Client: The site on the Actinomycetota Fe-S cluster assembly protein HesB mixes exposed strand backbone, hydrophobic side chains and acidic groups. How can an 82-residue minibinder cover the greasy parts while giving the polar ones partners?

The target sequence is: MLTLTDTAADIVKQIADQVPDADASGLRISTTEQGAETGLTLTAAAVPEPGDQVLDEHGARVFLDETAAAILDDKVLDAQVQPDGAVAFDVAQQS

The starting binder is: SEIERYIKDFQLNGDTYRLTVNLIRRNGFTFILALVRNLDRPDKRVRPTLRVDEDGNLYADIYYKEDGKSRKRTFRLPFKLQ

Predicted starting complex, target first:
């Protein structure tokens, strides 16, 4: 199961709170594959899609498509706010 | 860490919005985060959707309402997955 750092959970909540007219909003992580790259796209979502894994860590909701759930199993999602205010997500592996 | 950024300001319905897309390649994955903020009225929001074409080019589709009608604004991003 994916876990979130405290910073990532706070930022996920902030992103989700900005979705208008949605009580079940969260950060959706979906998977795209092109050539040798596996891309993880992260966007705000009002609701999960059918088949998504739904995580709730202290009010931070994350929706994972099936492929992303498998890829991110047993990983840690981290986030940093950059000097210009932009958010950068990252993934770490526990040893 | 290697972060590529695309920032674009644009007008919808008389307001200035900022699209921010971050692309980070780390630990064998490519993470792409897209956010849009209204710079004039922070309580008004639109959502981006990210799309990749068959050649690996990334696009951000911004769905919004104008006079009660659904509309879309599309930005081709300077990123390619390969």
């Amino acid at each position: 199961m994916l876990t979130l750092t405290d910073t990532a959970a706070d930022i996920v909540k902030q992103i989700a709170d900005q979705v208008p007219d949605a009580d079940a909003s969260g950060l959706r992580i979906s998977t795209t594959e092109q050539g040798a790259e596996t891309g993880l796209t992260l966007t705000a979502a009002a609701v999960p899609e059918p088949g998504d894994q739904v995580l709730d860590e202290h009010g931070a909701r994350v929706f994972l498509d099936e492929t992303a759930a498998a890829i991110l199993d047993d990983k840690v999602l981290d986030a940093q706010v950059q000097p210009d205010g932009a958010v950068a997500f990252d993934v770490a592996q526990q040893s | 860490s290697e972060i590529e950024r695309y920032i674009k300001d644009f007008q919808l319905n008389g307001d200035t919005y900022r699209l921010t897309v971050n692309l980070i390649r780390r630990n064998g994955f490519t993470f792409i985060l897209a956010l849009v903020r209204n710079l004039d009225r922070p309580d008004k929001r639109v959502r981006p959707t990210l799309r990749v074409d068959e050649d690996g080019n990334l696009y951000a589709d911004i769905y919004y309402k104008e006079d009660g009608k659904s509309r879309k604004r599309t930005f081709r991003l300077p990123f390619k997955l390969q």

Consultant: Every structure and outcome here is a computed prediction, not a measurement. At the start, the binder's third strand pairs with a target strand: binder T30, I32 and A34 make backbone hydrogen bonds with target T38, L40 and L42. Each step alters the current lead, meaning the best design so far.

Client: Is there any binding penalty from T30V?

Consultant: None is predicted, and no bonus either. Threonine on the binder's pairing strand hydrogen-bonds to target E37. Valine only rests against E37, but keeps the backbone bonds to target T38 and L40, which suggests the hydroxyl is dispensable. The starting design remains the current lead.

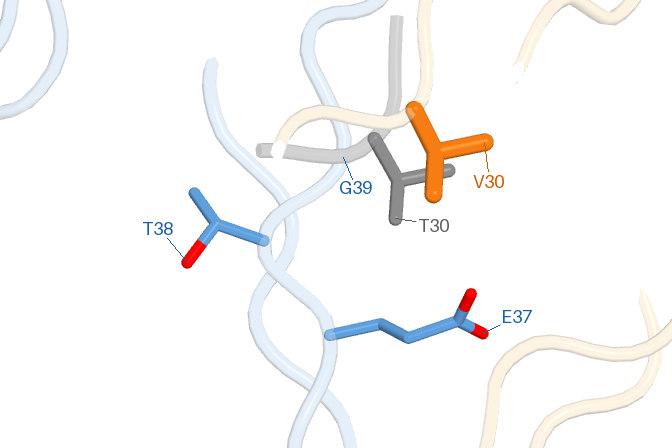
Binder T30V is shown with the old side chain gray, the new one orange, and target E37, T38 and G39 blue. Dashes in these pictures mark polar contacts in a single prediction; the text follows the consensus of the predictions, so the two can differ.

Client: Tell me what R25T with F31Y does to affinity.

Consultant: The pair sharply lowers predicted affinity and is dropped. Binder R25, on the second strand, forms a salt bridge with target E37, while binder F31, on the third, lies against target L40, L42 and V91. The variant cannot be placed reliably. Either removing the charge or adding a hydroxyl among hydrophobic groups could be responsible.

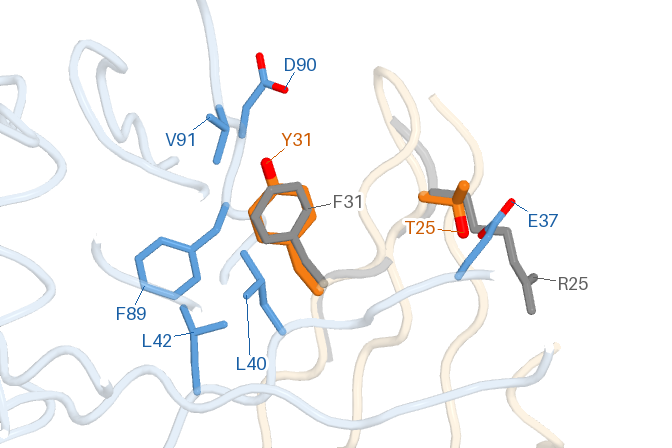
Binder R25T and F31Y are shown with target E37, L40, L42 and V91.

Client: Would N22D make a stronger or a weaker candidate?

Consultant: Stronger, by prediction, so it becomes the current lead. Asparagine on the binder's second strand hydrogen-bonds to the backbone of target V87, whereas aspartate only grazes target A86 and V87. Packing shifts elsewhere, and binder R5 loses its salt bridge with target D84. These contacts do not explain the gain.

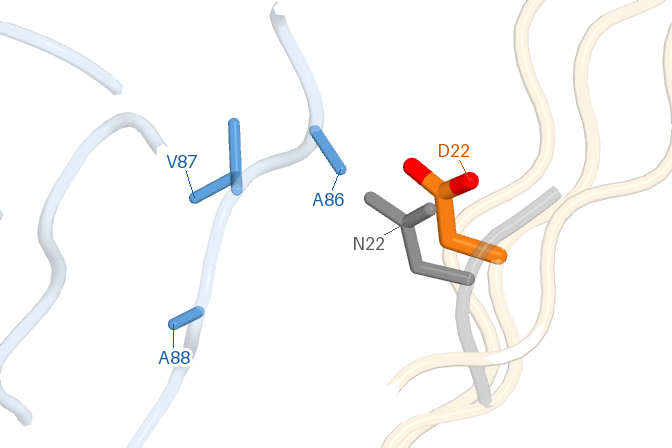
Binder N22D is shown with target A86, V87 and A88.

Client: Predict the direction in which R25H shifts affinity.

Consultant: Downward; modelled affinity drops steeply, so arginine stays. Histidine hardly reaches target E37. Being shorter and mostly uncharged, it probably cannot replace arginine's salt bridge to that carboxylate.

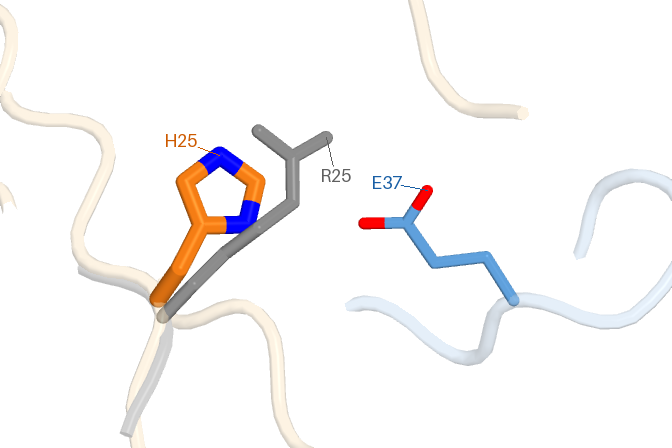
Binder R25H is shown with target E37.

Client: Does R25I carry a binding penalty?

Consultant: Yes, a large predicted penalty, and it is discarded. No dependable arrangement of the complex emerges, and isoleucine has no charge to offer target E37. Together with the histidine result, this suggests that binder position 25 needs a long, positive side chain.

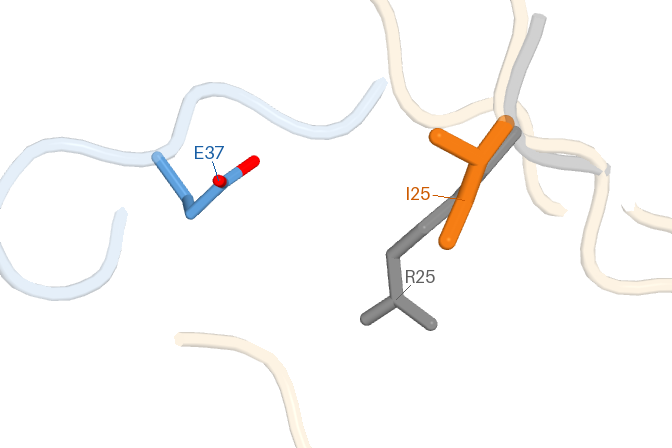
Binder R25I is shown with target E37.

Client: What does I3V do to affinity?

Consultant: It leaves predicted affinity about unchanged, and the current lead stands. In this binder loop, isoleucine and valine both touch target Q82, A86 and A88, so the extra carbon appears to add little.

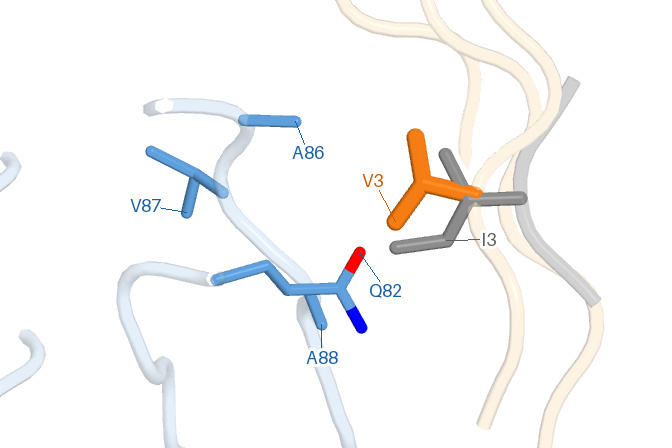
Binder I3V is shown with target Q82, A86 and A88.

Client: Would L33V with L81G be a stronger or a weaker candidate?

Consultant: Far weaker, the prediction says, and neither is kept. Binder L33, on the pairing strand, nestles against target L42, V87 and F89. Binder L81, on the seventh strand, covers target T32, Q34 and E37. The variant's placement is uncertain. Both substitutions remove hydrophobic bulk, a plausible cause, but their effects cannot be separated.

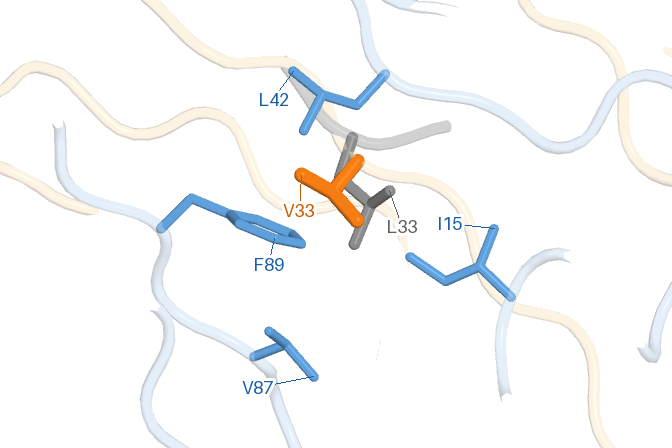
Binder L33V is shown with target I15, L42, V87 and F89.

Client: Which way does I32V shift affinity?

Consultant: Downward; affinity is expected to drop, so isoleucine stays. Valine preserves the pairing strand's backbone bonds to target L40 and L42 and touches target T41. Nearby, binder F29 gains packing, while binder F31 and L33 lose contact with target L77 and V87, respectively. That mixed picture gives no clear cause.

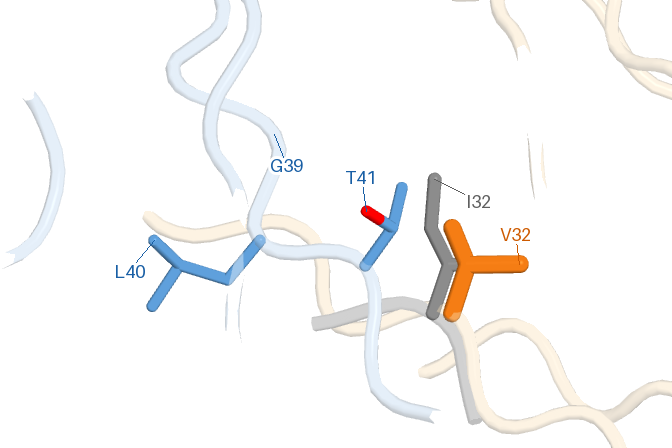
Binder I32V is shown with target G39, L40 and T41.

Client: Any binding penalty from L81F?

Consultant: Yes, a heavy one is predicted, and leucine is retained. Phenylalanine keeps leucine's contacts with target T32, Q34 and E37 and also reaches target G39, which binder T30 no longer touches. The ring may crowd the paired strands, though the contacts alone do not account for so large a loss.

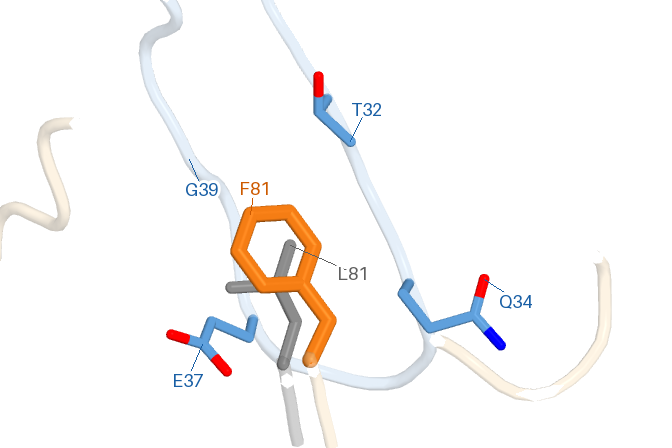
Binder L81F is shown with target T32, Q34, E37 and G39.

Client: Tell me what I24Q does to affinity.

Consultant: It raises predicted affinity and joins N22D in the current lead. Isoleucine on the binder's second strand only brushes target V87 and F89. Glutamine lies against target A88 and hydrogen-bonds to the backbone of target F89. Its amide probably helps by satisfying a backbone group, which a hydrocarbon side chain cannot do.

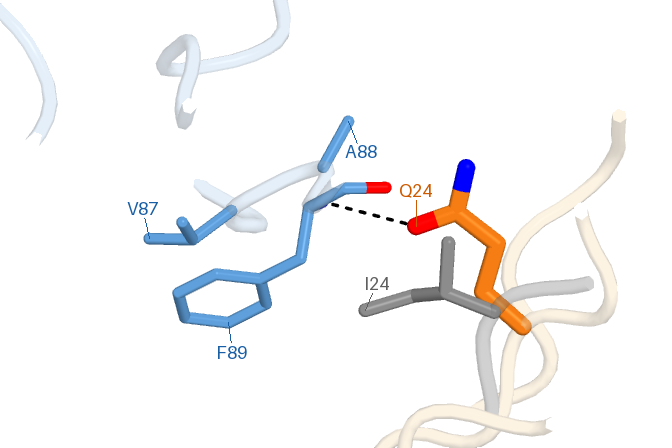
Binder I24Q is shown with target V87, A88 and F89.

Client: Is F31R with P42V a stronger or a weaker candidate?

Consultant: Much weaker, as modelled, so both are set aside. Binder F31 sits among target L40, L42, F89, D90 and V91, while P42, in a binder loop, scarcely meets target P20. The variant has no trustworthy bound structure. Putting a charge into a mostly hydrophobic patch is a plausible cause, but the proline replacement could also contribute.

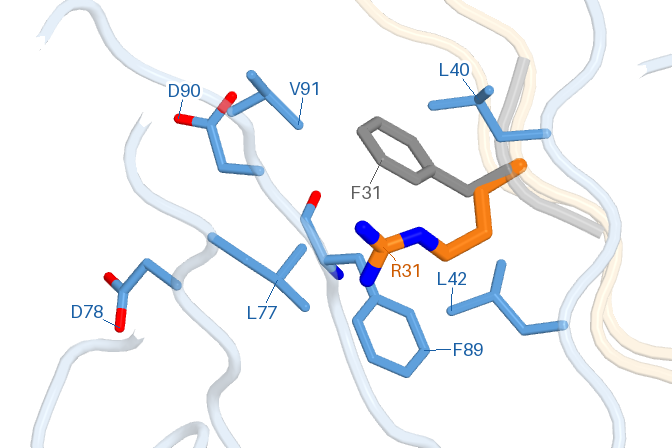
Binder F31R is shown with the variant laid onto the earlier design's pose, near target L40, L42, F89 and V91.

Client: Predict which way T30V shifts affinity in the current lead.

Consultant: Neither way; computed affinity is about the same, and threonine stays. Valine again gives up the hydrogen bond to target E37 while preserving the backbone bonds to target T38 and L40. The backbone seems to do the main work here.

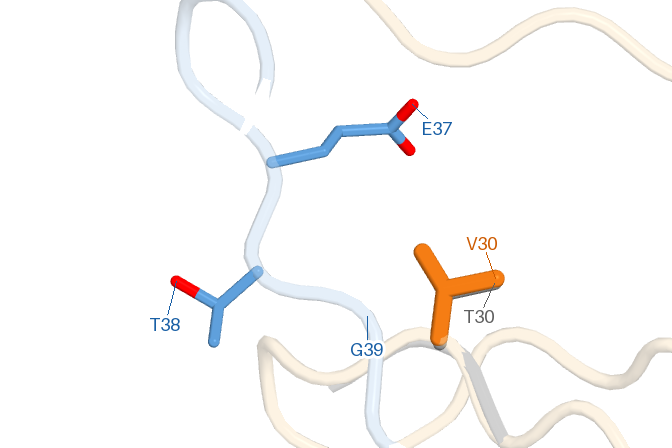
Binder T30V is shown with target E37, T38 and G39.

Client: Does I3V bring any binding penalty in this background?

Consultant: No predicted penalty, and no bonus, so it is not adopted. Valine keeps the loop's contacts with target A86 and A88 and adds target Q82, while binder D22 gains a hydrogen bond to the backbone of target V87. Extra contacts need not make a better design.

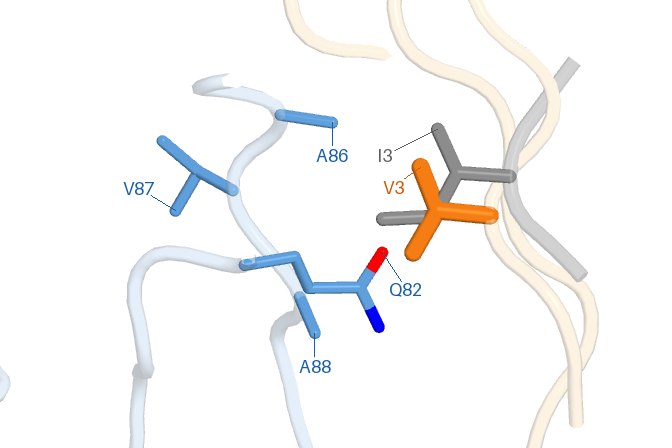
Binder I3V is shown with target Q82, A86, V87 and A88.

Client: What does R26N do to affinity?

Consultant: It leaves expected affinity roughly level, and the current lead holds. Arginine on the binder's second strand makes a salt bridge with target D90. Asparagine instead hydrogen-bonds to D90 and to the backbone of target F89, which may compensate for the lost charge.

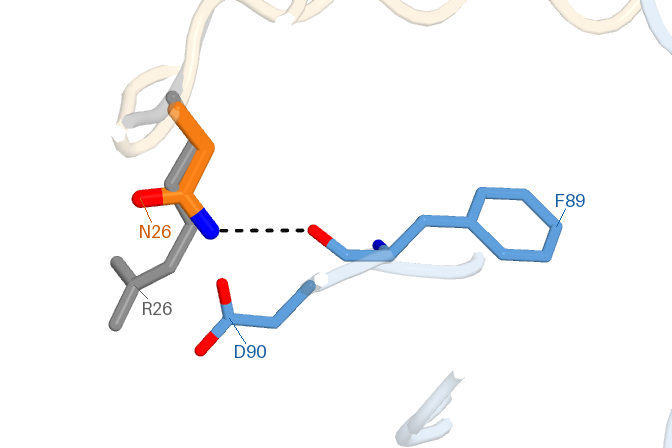
Binder R26N is shown with target F89 and D90.

Client: Would L81S be a stronger or a weaker candidate?

Consultant: Weaker, by prediction, so leucine remains. Leucine touches target Q34 and E37, but serine reaches only Q34, and binder R25 loses its salt bridge with E37. Leucine may help hold that glutamate in position. Since phenylalanine also fares poorly, fit seems to matter more than sheer bulk.

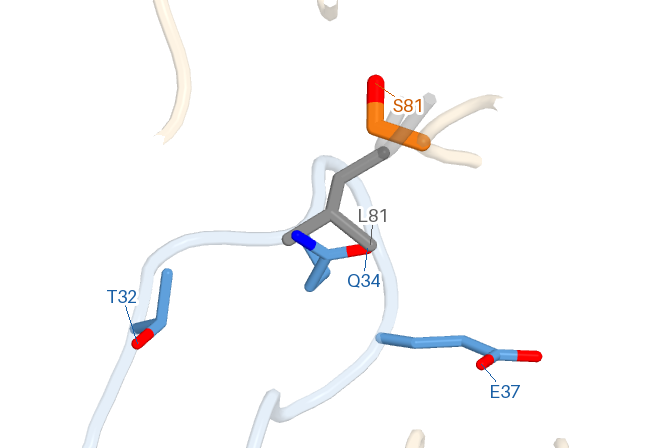
Binder L81S is shown with target T32, Q34 and E37.

Client: In which direction does R45L with P48V shift affinity?

Consultant: Upward; predicted affinity rises, and both enter the current lead. R45, in a binder loop, touches target V19 and P20 and hydrogen-bonds to the backbone of target A44. Leucine instead settles against I15 and Q18 on a target helix, with a hydrogen bond between its backbone and that of Q18. Binder position 48, on the fourth strand, only skims target T43 before and after. Leucine may suit the helix surface and valine may steady the strand, but neither can be credited alone.

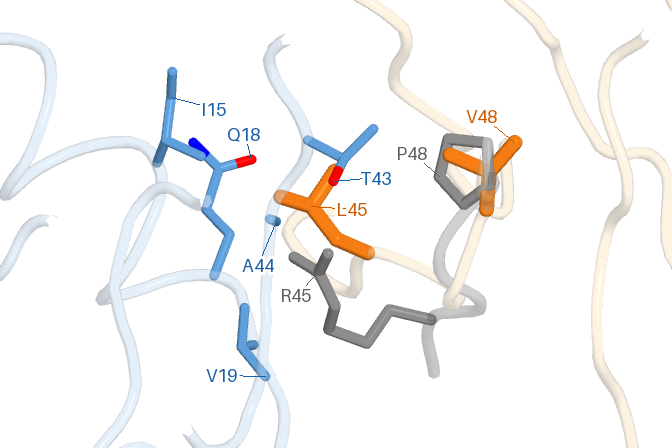
Binder R45L and P48V are shown with the old binder laid onto the new pose, near target I15, Q18, V19, T43 and A44.

Client: Which design is best overall?

Consultant: The one carrying N22D, I24Q, R45L and P48V. It is predicted to bind far better than the starting design, and its interface is modelled with confidence.

Its sequence is: SEIERYIKDFQLNGDTYRLTVDLQRRNGFTFILALVRNLDRPDKLVRVTLRVDEDGNLYADIYYKEDGKSRKRTFRLPFKLQ

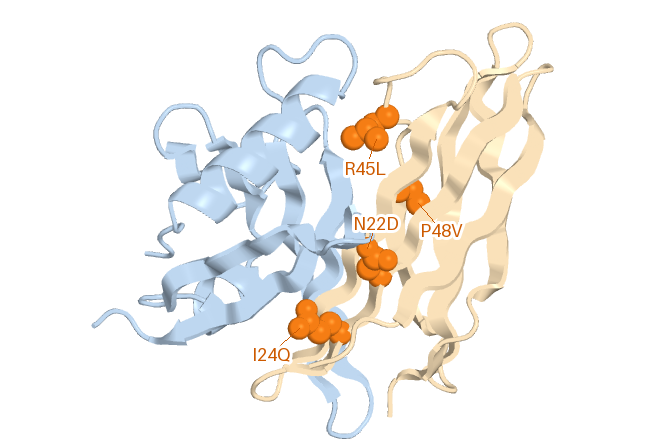
The whole final complex is shown with the target pale blue, the binder pale orange, and side chains that differ from the start as orange spheres.

Client: So what does this target want from a binder?

Consultant: The predictions favor a strand that pairs through the backbone of binder positions 30, 32 and 34, with hydrophobic F29, F31 and L33 covering the patch around target L40 and L42. They favor arginine at binder position 25 for target E37, leucine at 81 beside that glutamate, and glutamine at 24 for the backbone of target F89. Binder D22 is preferred for unclear reasons, and binder L45 and V48 are supported as a pair.

On the binder, valine is tolerated at 3 or 30, and asparagine at 26. The predictions argue against histidine or isoleucine at 25, valine at 32, and either an aromatic ring or a small polar group at 81. Adding polarity at 31 or shrinking 33 also looks risky, though that evidence comes only from paired substitutions.